Minibinder design against a Glycomyces phosphotransferase

The site on this Glycomyces phosphotransferase mixes greasy and aromatic side chains with charged ones, mostly on helices. A binder has to cover the nonpolar surface without burying polar groups that lack a partner. Structures and binding outcomes here are all model predictions, and experiments could disagree.

Target sequence: MHDATRGSDLAGRYDVVCHHDPGPNNVVFQNGLPAAFIDFAEAAPGSRLEDVAYLAWTWSISSKESLPLPRQAEQVRIVADAYGLEPSERHALVDCILERQERNVRFWADFQARPETAPATTSQIADRIEWSRREHAYLFTHRDIFDLVLT

Starting binder, 94 residues: MPVKTYEEFRKMTPEDIDEFFEDPELPDGVPPDLIEAAKQVMKAFFSSPSTPPAELIRMLAQLREAVFYDDFEGDEAVEAMMEAFDEEIFRRSQ

Predicted structure:
């Protein structure tokens, strides 16, 4: 049960953050709170860093620069501190985010060949791919400021 | 839903939060469970000073997934609320 929920977070979390996915499986509620609450204290090391990378990306980093770049970097550090990341995890965090952004592109690109099976429209898929590529290019370009706050 | 500043959100009591989500101008078709989730998140942010930043970050990320962030992009009140949550996490992390 716990592992099945974690295995689904790669695609569904990007969908909700970027564009609404009307599927009923995107959110589960318990006592008025989303039941997709992840217990990071119990996670395997690689699994934990992937979840934190997603949170750091989606909370902190924006290629639209809705927040100034130094504030974005500080927010990534805040996530790392809040989850108690070890130095080796902090060292790897930006690479992990970049890799997650690449996986998001590949995930949505696979649906372009089979649009009838996709959980989103052709236009939404194209937008999600383009967004993921812009986010990747942005982080890649500015990685030094993010790496600096994580040392 | 009224547009509020961060400082106005910080002053809200739990009763104020309940009333905030009873606004008849809430978007049509929002599930009652989502309204209740948003209410509980706002209470965690502004009525529970001991809530750890990691828990707040997780709640906010999950709420954004639930609220269909892009669908409310033009809704000024929703954007103001999300900005207030960001600022509260930032404040607690100083």
């Amino acid at each position: 049960m716990h592992d099945a929920t974690r295995g689904s977070d790669l695609a569904g979390r990007y969908d909700v953050v970027c564009h609404h996915d009307p599927g009923p499986n995107n959110v589960v509620f318990q006592n008025g709170l989303p039941a997709a609450f992840i217990d990071f204290a119990e996670a395997a090391p690689g699994s934990r860093l992937e979840d934190v990378a997603y949170l750091a990306w989606t909370w902190s980093i924006s290629s639209k620069e809705s927040l100034p770049l130094p504030r974005q970097a500080e927010q990534v550090r805040i996530v790392a501190d809040a989850y108690g990341l070890e130095p080796s995890e902090r060292h790897a965090l930006v690479d992990c985010i970049l890799e997650r952004q690449e996986r998001n592109v590949r995930f949505w690109a696979d649906f372009q060949a089979r649009p009838e099976t996709a959980p989103a429209t052709t236009s939404q898929i194209a937008d999600r791919i383009e967004w993921s590529r812009r986010e990747h290019a942005y982080l890649f370009t500015h990685r030094d400021i993010f790496d600096l706050v994580l040392t | 839903m009224p547009v509020k500043t961060y400082e106005e959100f910080r002053k809200m009591t739990p009763e104020d939060i309940d009333e905030f989500f009873e606004d008849p101008e809430l978007p049509d078709g929002v599930p009652p469970d989502l309204i209740e989730a948003a209410k509980q998140v706002m209470k965690a942010f502004f009525s529970s000073p001991s809530t750890p930043p990691a828990e707040l970050i997780r709640m906010l990320a999950q709420l954004r997934e639930a609220v269909f962030y892009d669908d409310f992009e033009g809704d000024e009140a929703v954007e103001a609320m999300m900005e207030a949550f960001d600022e509260e996490i930032f404040r607690r992390s100083q």

The binder initially makes contact mainly through helices 4 and 5. Each mutant is built from and compared with the reference, the best design so far. Substitutions are always in the binder.

1. Relative to the reference, E65D/D71H/E87D seems to strongly disfavor predicted complex formation. In the reference, E65 (helix 4) grazes target V17, V27 and Y54, loop residue D71 has no lasting contact, and E87 (helix 5) forms a salt bridge with target R71. Aspartate keeps the charge but shortens its reach, which may break that bridge, although the mutant has no reliable pose to check.

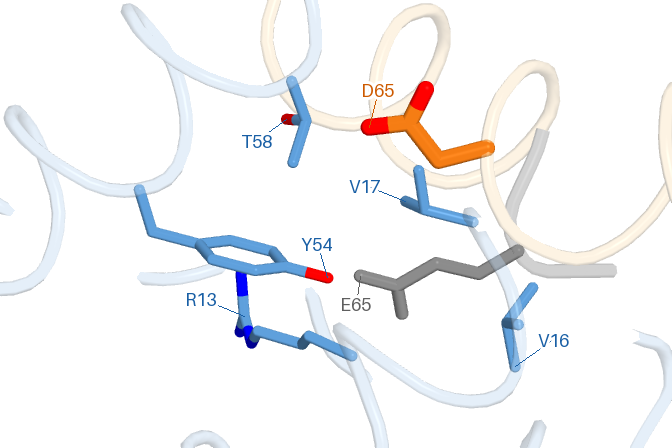
E65D overlaid on the earlier pose near target V17, Y54 and T58, with the old side chain gray, the new one orange and target residues blue. Each close-up shows one of several predicted models, with close polar atoms joined by dashes; a bond that most other predictions lack is treated as absent in the text.

2. It would seem that I57L/F90M leaves predicted affinity far lower. I57 (helix 4) rests against target W59 and V79, and F90 (helix 5) against target R71, E74 and I78. The mutant cannot be placed with confidence. Both replacements are nonpolar, so shape may matter: leucine branches differently, and methionine lacks a flat ring.

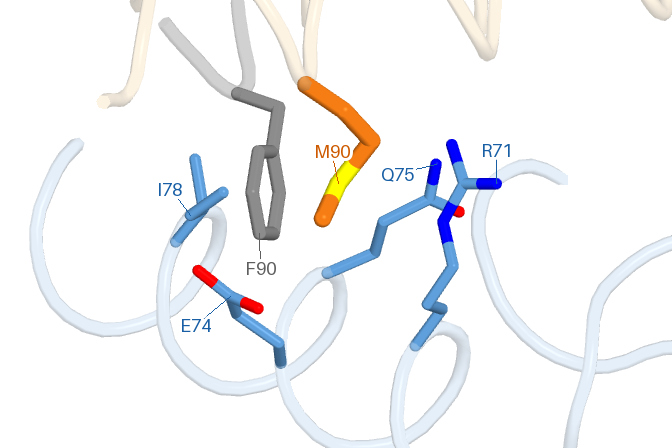
F90M with target R71, E74, Q75 and I78.

3. Under A54K/E73D, interaction with the target is predicted to be essentially unaffected. In helix 4, K54 keeps alanine's packing on target A82 and Y83, loses its backbone hydrogen bond to Y83, and adds a salt bridge to target E42. Loop residue 73 now brushes target K64. These changes may offset one another, and the reference stands.

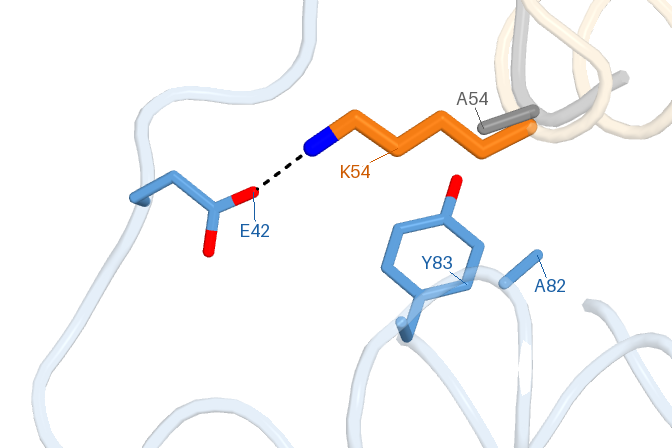
A54K with target E42, A82 and Y83.

4. The binder is altered by R58L/F68T, and its modelled grip is thereby greatly loosened. Both positions lie in helix 4, where R58 leans on target F37 and F68 has no persistent contact. No dependable pose emerges. Threonine is a poor helix former, but the contacts do not reveal which substitution is responsible.

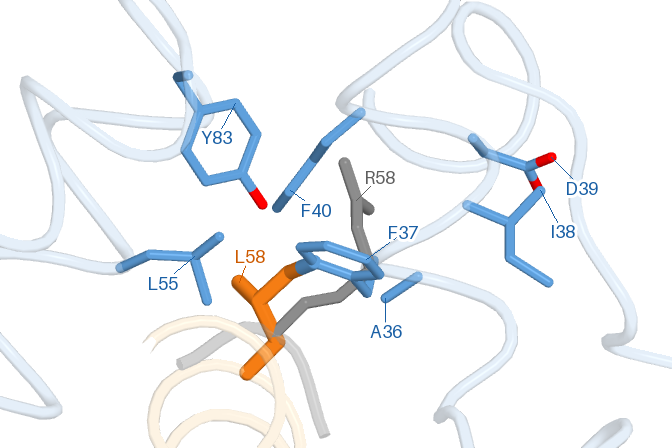
R58L with target F37, F40, L55 and Y83.

5. The A54K/R58F mutant is predicted to gain affinity. K54 lies against target A82 and Y83, while F58 keeps arginine's contact with target F37 and adds L55. An aromatic ring plausibly suits these nonpolar neighbors. A54K was in a neutral pair in mutant 3, which points toward R58F without isolating it. This mutant becomes the reference.

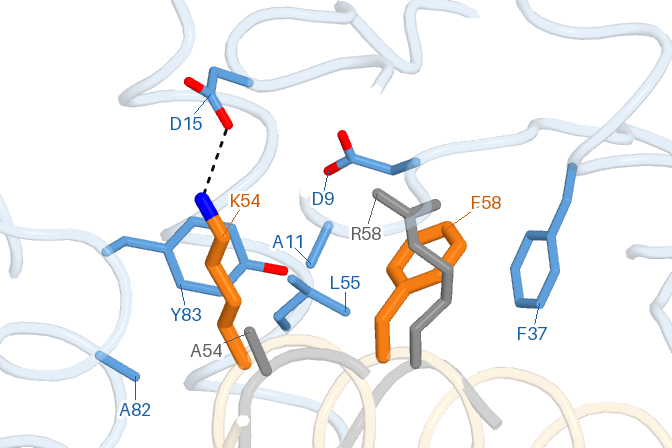
R58F and A54K with target F37, L55, A82 and Y83.

6. Relative to the reference, Q40S/I57K seems to strongly disfavor binding in the model. Q40 (helix 3) had touched target G32, and I57 had covered target W59 and V79. The mutant finds no convincing placement. Burying lysine's charge in that greasy patch would be costly, though Q40S may contribute.

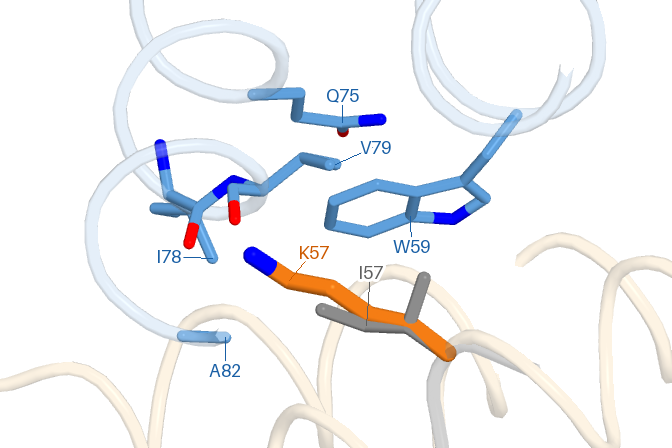
I57K overlaid on the earlier pose, with target W59, I78 and V79.

7. It would seem that F21L/Y69M/D70M leaves computed affinity higher. Position 69 (helix 4) trades tyrosine's contact with target R128 for methionine's with target L10. Positions 21 (helix 2) and 70 (helix 4) make no sustained contact before or after. As the pose shifts, binder R64 gains a hydrogen bond to the backbone of target T58, so the benefit may be indirect. All three substitutions are carried forward.

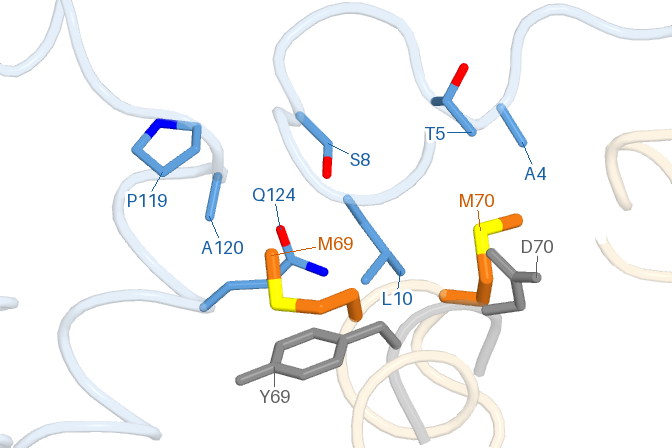
Y69M and D70M with target L10, P119 and Q124.

8. Under P31N/R64K/E65N, interaction with the target is expected to be disfavored. In helix 4, K64 loses arginine's hydrogen bond to the target T58 backbone. N65 keeps glutamate's hydrogen bond to target Y54 but, being neutral, loses its salt bridge to target R128. Loop position 31 stays out of contact. The lost polar links probably outweigh new packing elsewhere.

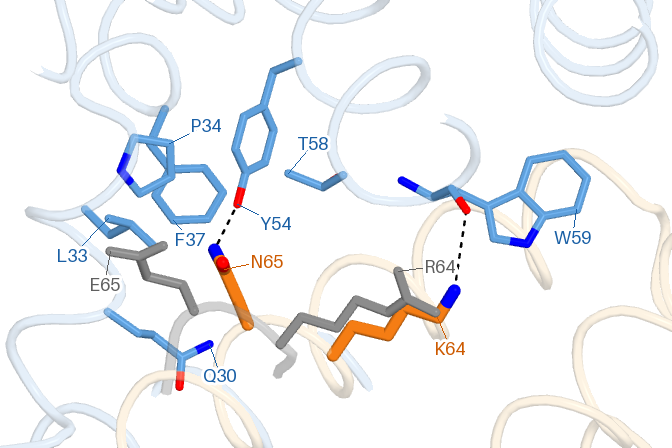
E65N and R64K with target Y54, T58 and W59.

9. The binder is altered by E65Y/D86A/I89V, and its predicted grip is thereby sharply loosened. Tyrosine cannot supply E65's charge to target R128. In helix 5, alanine's side chain cannot make D86's hydrogen bond to target W59, and valine offers that ring less surface than I89. With no trustworthy pose, these explanations remain tentative.

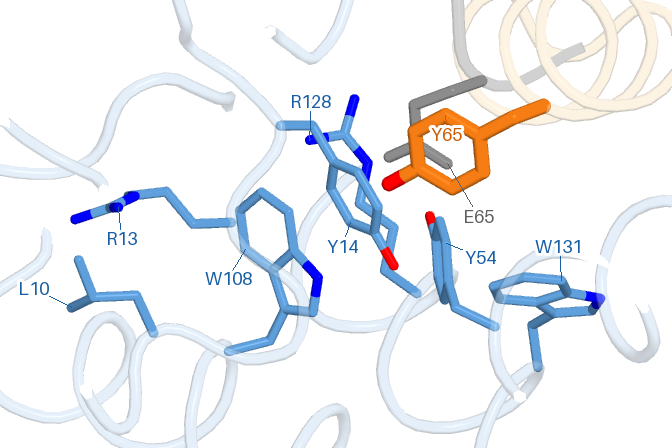
E65Y with target Y54, W108, R128 and W131.

10. The F58R/D86S mutant gains affinity in the prediction. The restored R58 only skims target L55 and Y83, whereas F58 had packed against target F37, F40 and L55. S86 keeps the hydrogen bond to target W59, and binder L60 settles onto that ring. A small neutral partner may suit W59 better than a carboxylate, though neither substitution is tested alone. This is the new reference.

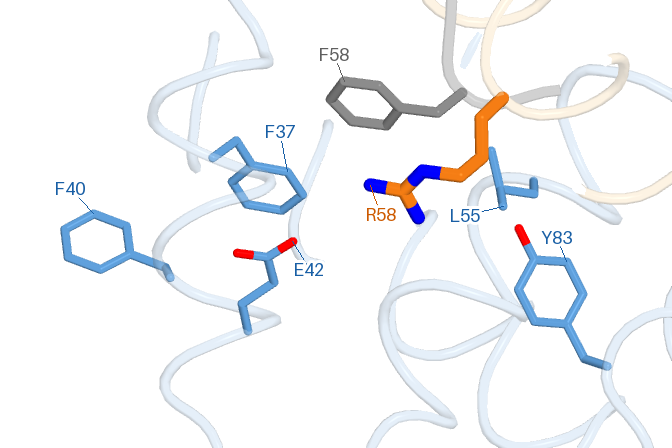
F58R with target F37, F40, L55 and Y83.

11. Relative to the reference, E36P/A66P seems to heavily disfavor modelled complex formation. Position 36 (helix 3) remains out of contact. A66 (helix 4) had grazed target F29, while P66 presses on target Y54, T58 and W131. Binder I57 leaves target W59, and binder E65 loses its links to target Y54 and R128. Proline lacks a backbone NH and probably distorts these helices.

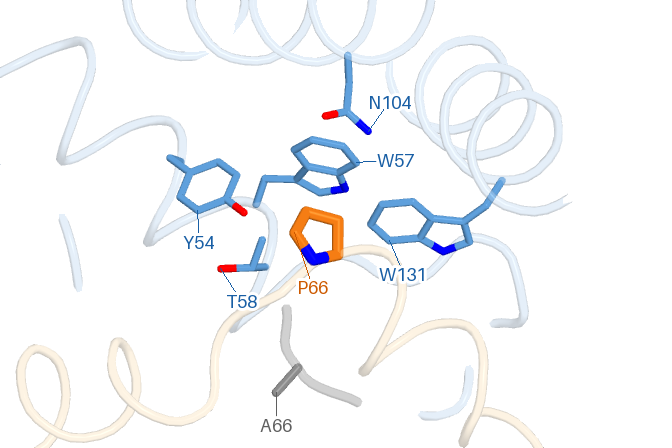
A66P with target Y54, T58 and W131, the old binder overlaid on the new pose.

12. It would seem that I57L/Q62M/F90K leaves expected affinity much lower. Q62 (helix 4) had only brushed target F29, but I57 had packed on target L55, W59 and V79, and F90 on target R71, E74, Q75 and I78. No credible pose results. Lysine replaces a broad ring with a charge near R71, and leucine may fit poorly, as suspected in mutant 2.

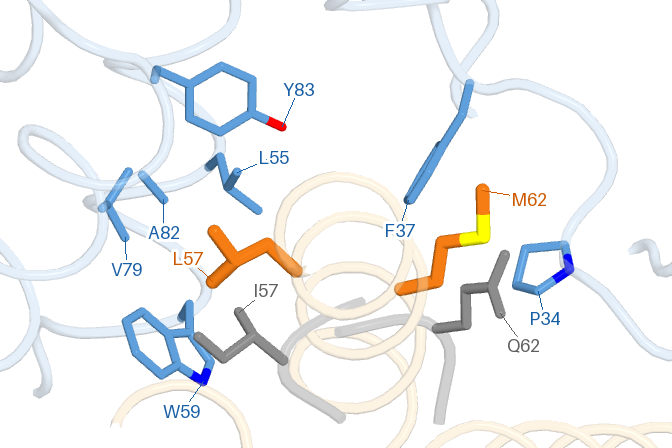
Q62M and I57L with target F37, L55, W59 and V79.

13. Under D33E/R58F/E65N, interaction with the target is predicted to be disfavored. Position 33 (helix 3) has no stable contact either way. F58 now reaches target L10 and Y14, but N65 merely grazes target Y54, without glutamate's hydrogen bond or salt bridge. Binder F68 also comes off target W108 and Q124. The ring's new packing apparently cannot compensate.

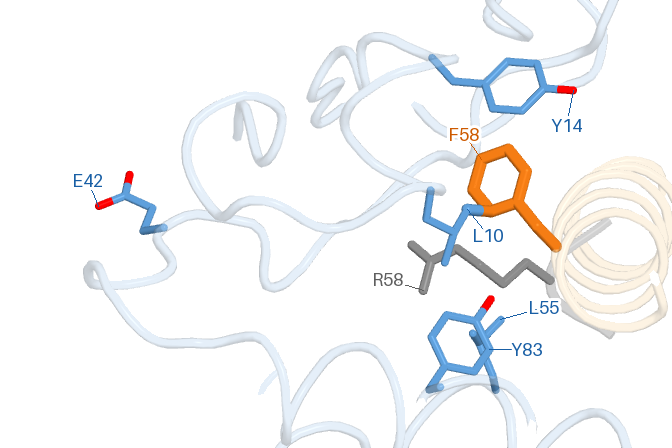
R58F with target L10, Y14, L55 and Y83.

14. The binder is altered by Q62A/E65N, and its computed grip is thereby loosened. It adopts a different pose, with A62 against target V17 and N65 against target Y14. Glutamate's links to target Y54 and R128 are gone, suggesting that they help hold the binder in register.

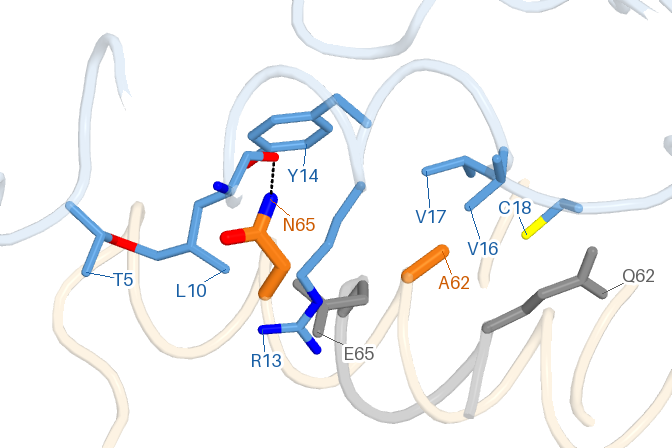
E65N and Q62A with target Y14, V16 and V17.

15. The R58F/Q62A/E73D mutant is predicted to keep about the same affinity. Light contacts at 58 and 62 give way to packing, F58 on target P34 and F37 and A62 on target F29 and P34, while D73 has no steady partner. The extra packing brings no evident gain, so the reference stays. R58F and Q62A are tolerated here, which implicates E65N in mutants 13 and 14.

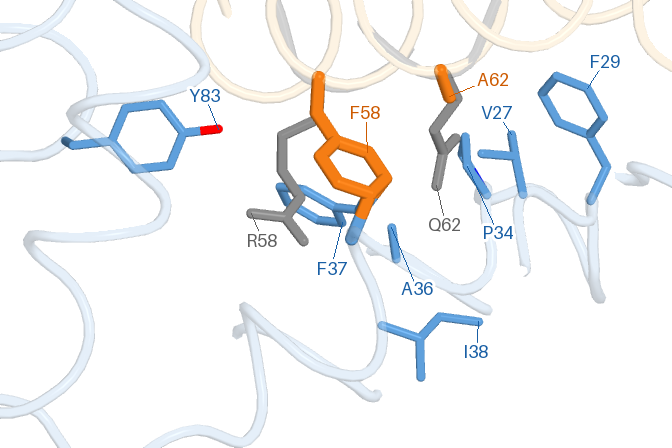
R58F and Q62A with target F29, P34 and F37, the old binder overlaid on the new pose.

16. Relative to the reference, R64N/F68R seems to strongly disfavor predicted binding. N64 still hydrogen-bonds to target T58. F68 had packed on target W108, Q124 and R128, with a backbone hydrogen bond to Q124, but R68 lies on target T58 and W131 instead. Binder E65 loses its salt bridge, perhaps because the new positive charge is unwelcome near target R128.

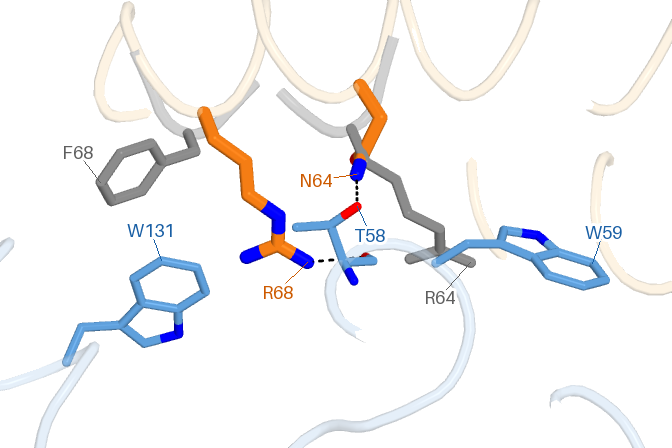
F68R and R64N with target T58, W59 and W131, the old binder overlaid on the new pose.

17. It would seem that E19A/F68R leaves modelled affinity lower. Position 19 (helix 2) is out of contact in both designs. R68 gives up phenylalanine's contacts and just brushes target W131, and the bridge from binder E65 to target R128 breaks again. The shared pattern with mutant 16 makes F68R the likely cause.

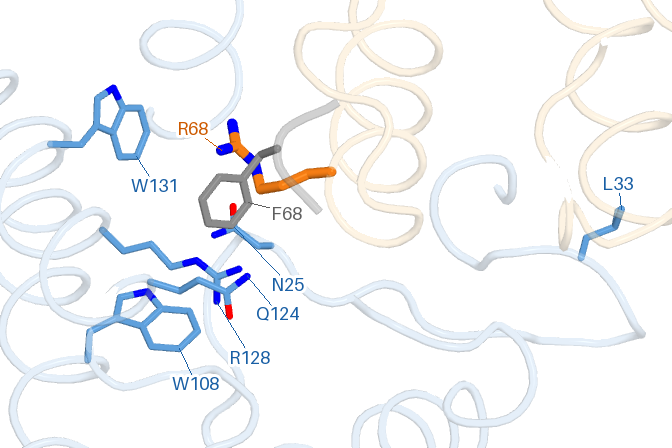
F68R with target W108, Q124, R128 and W131.

The best design overall is mutant 10, which is predicted to bind far better than the start. It carries F21L/A54K/Y69M/D70M/D86S, with position 58 back to arginine.

Final sequence: MPVKTYEEFRKMTPEDIDEFLEDPELPDGVPPDLIEAAKQVMKAFFSSPSTPPKELIRMLAQLREAVFMMDFEGDEAVEAMMEAFSEEIFRRSQ

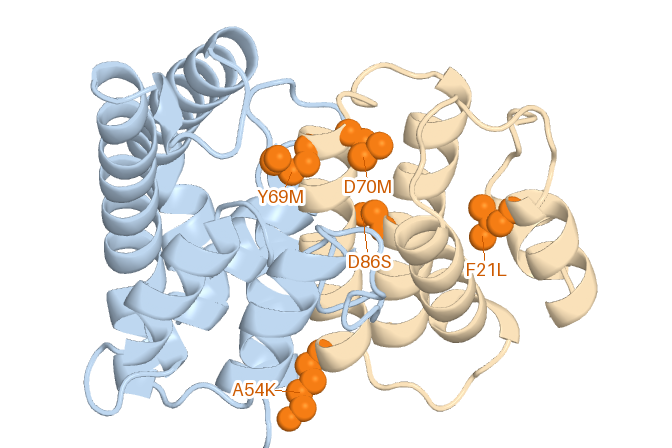
The final complex, with the target pale blue, the binder pale orange and side chains that differ from the start as orange spheres.

For this target, the predictions favor nonpolar cover around its W59, supplied by binder I57, L60 and I89, with a small hydrogen-bonding partner such as S86. They favor aromatic rings at binder 68, against target W108, Q124 and R128, and at 90, against the target helix bearing R71 and I78. Binder K54 and S93 add packing on target A82/Y83 and I78, respectively.

The preferred polar links are glutamate at binder 65 for target Y54 and R128, glutamate at 87 for target R71, and arginine at 64 for the target T58 backbone. Binder position 58 accepts arginine or phenylalanine, and 62 tolerates alanine. Because substitutions come in groups, individual preferences are inferences, but the predictions argue against helical prolines, positive charges at 57, 68 or 90, loss of the glutamate at 65, and even conservative-looking swaps at 57 and 90.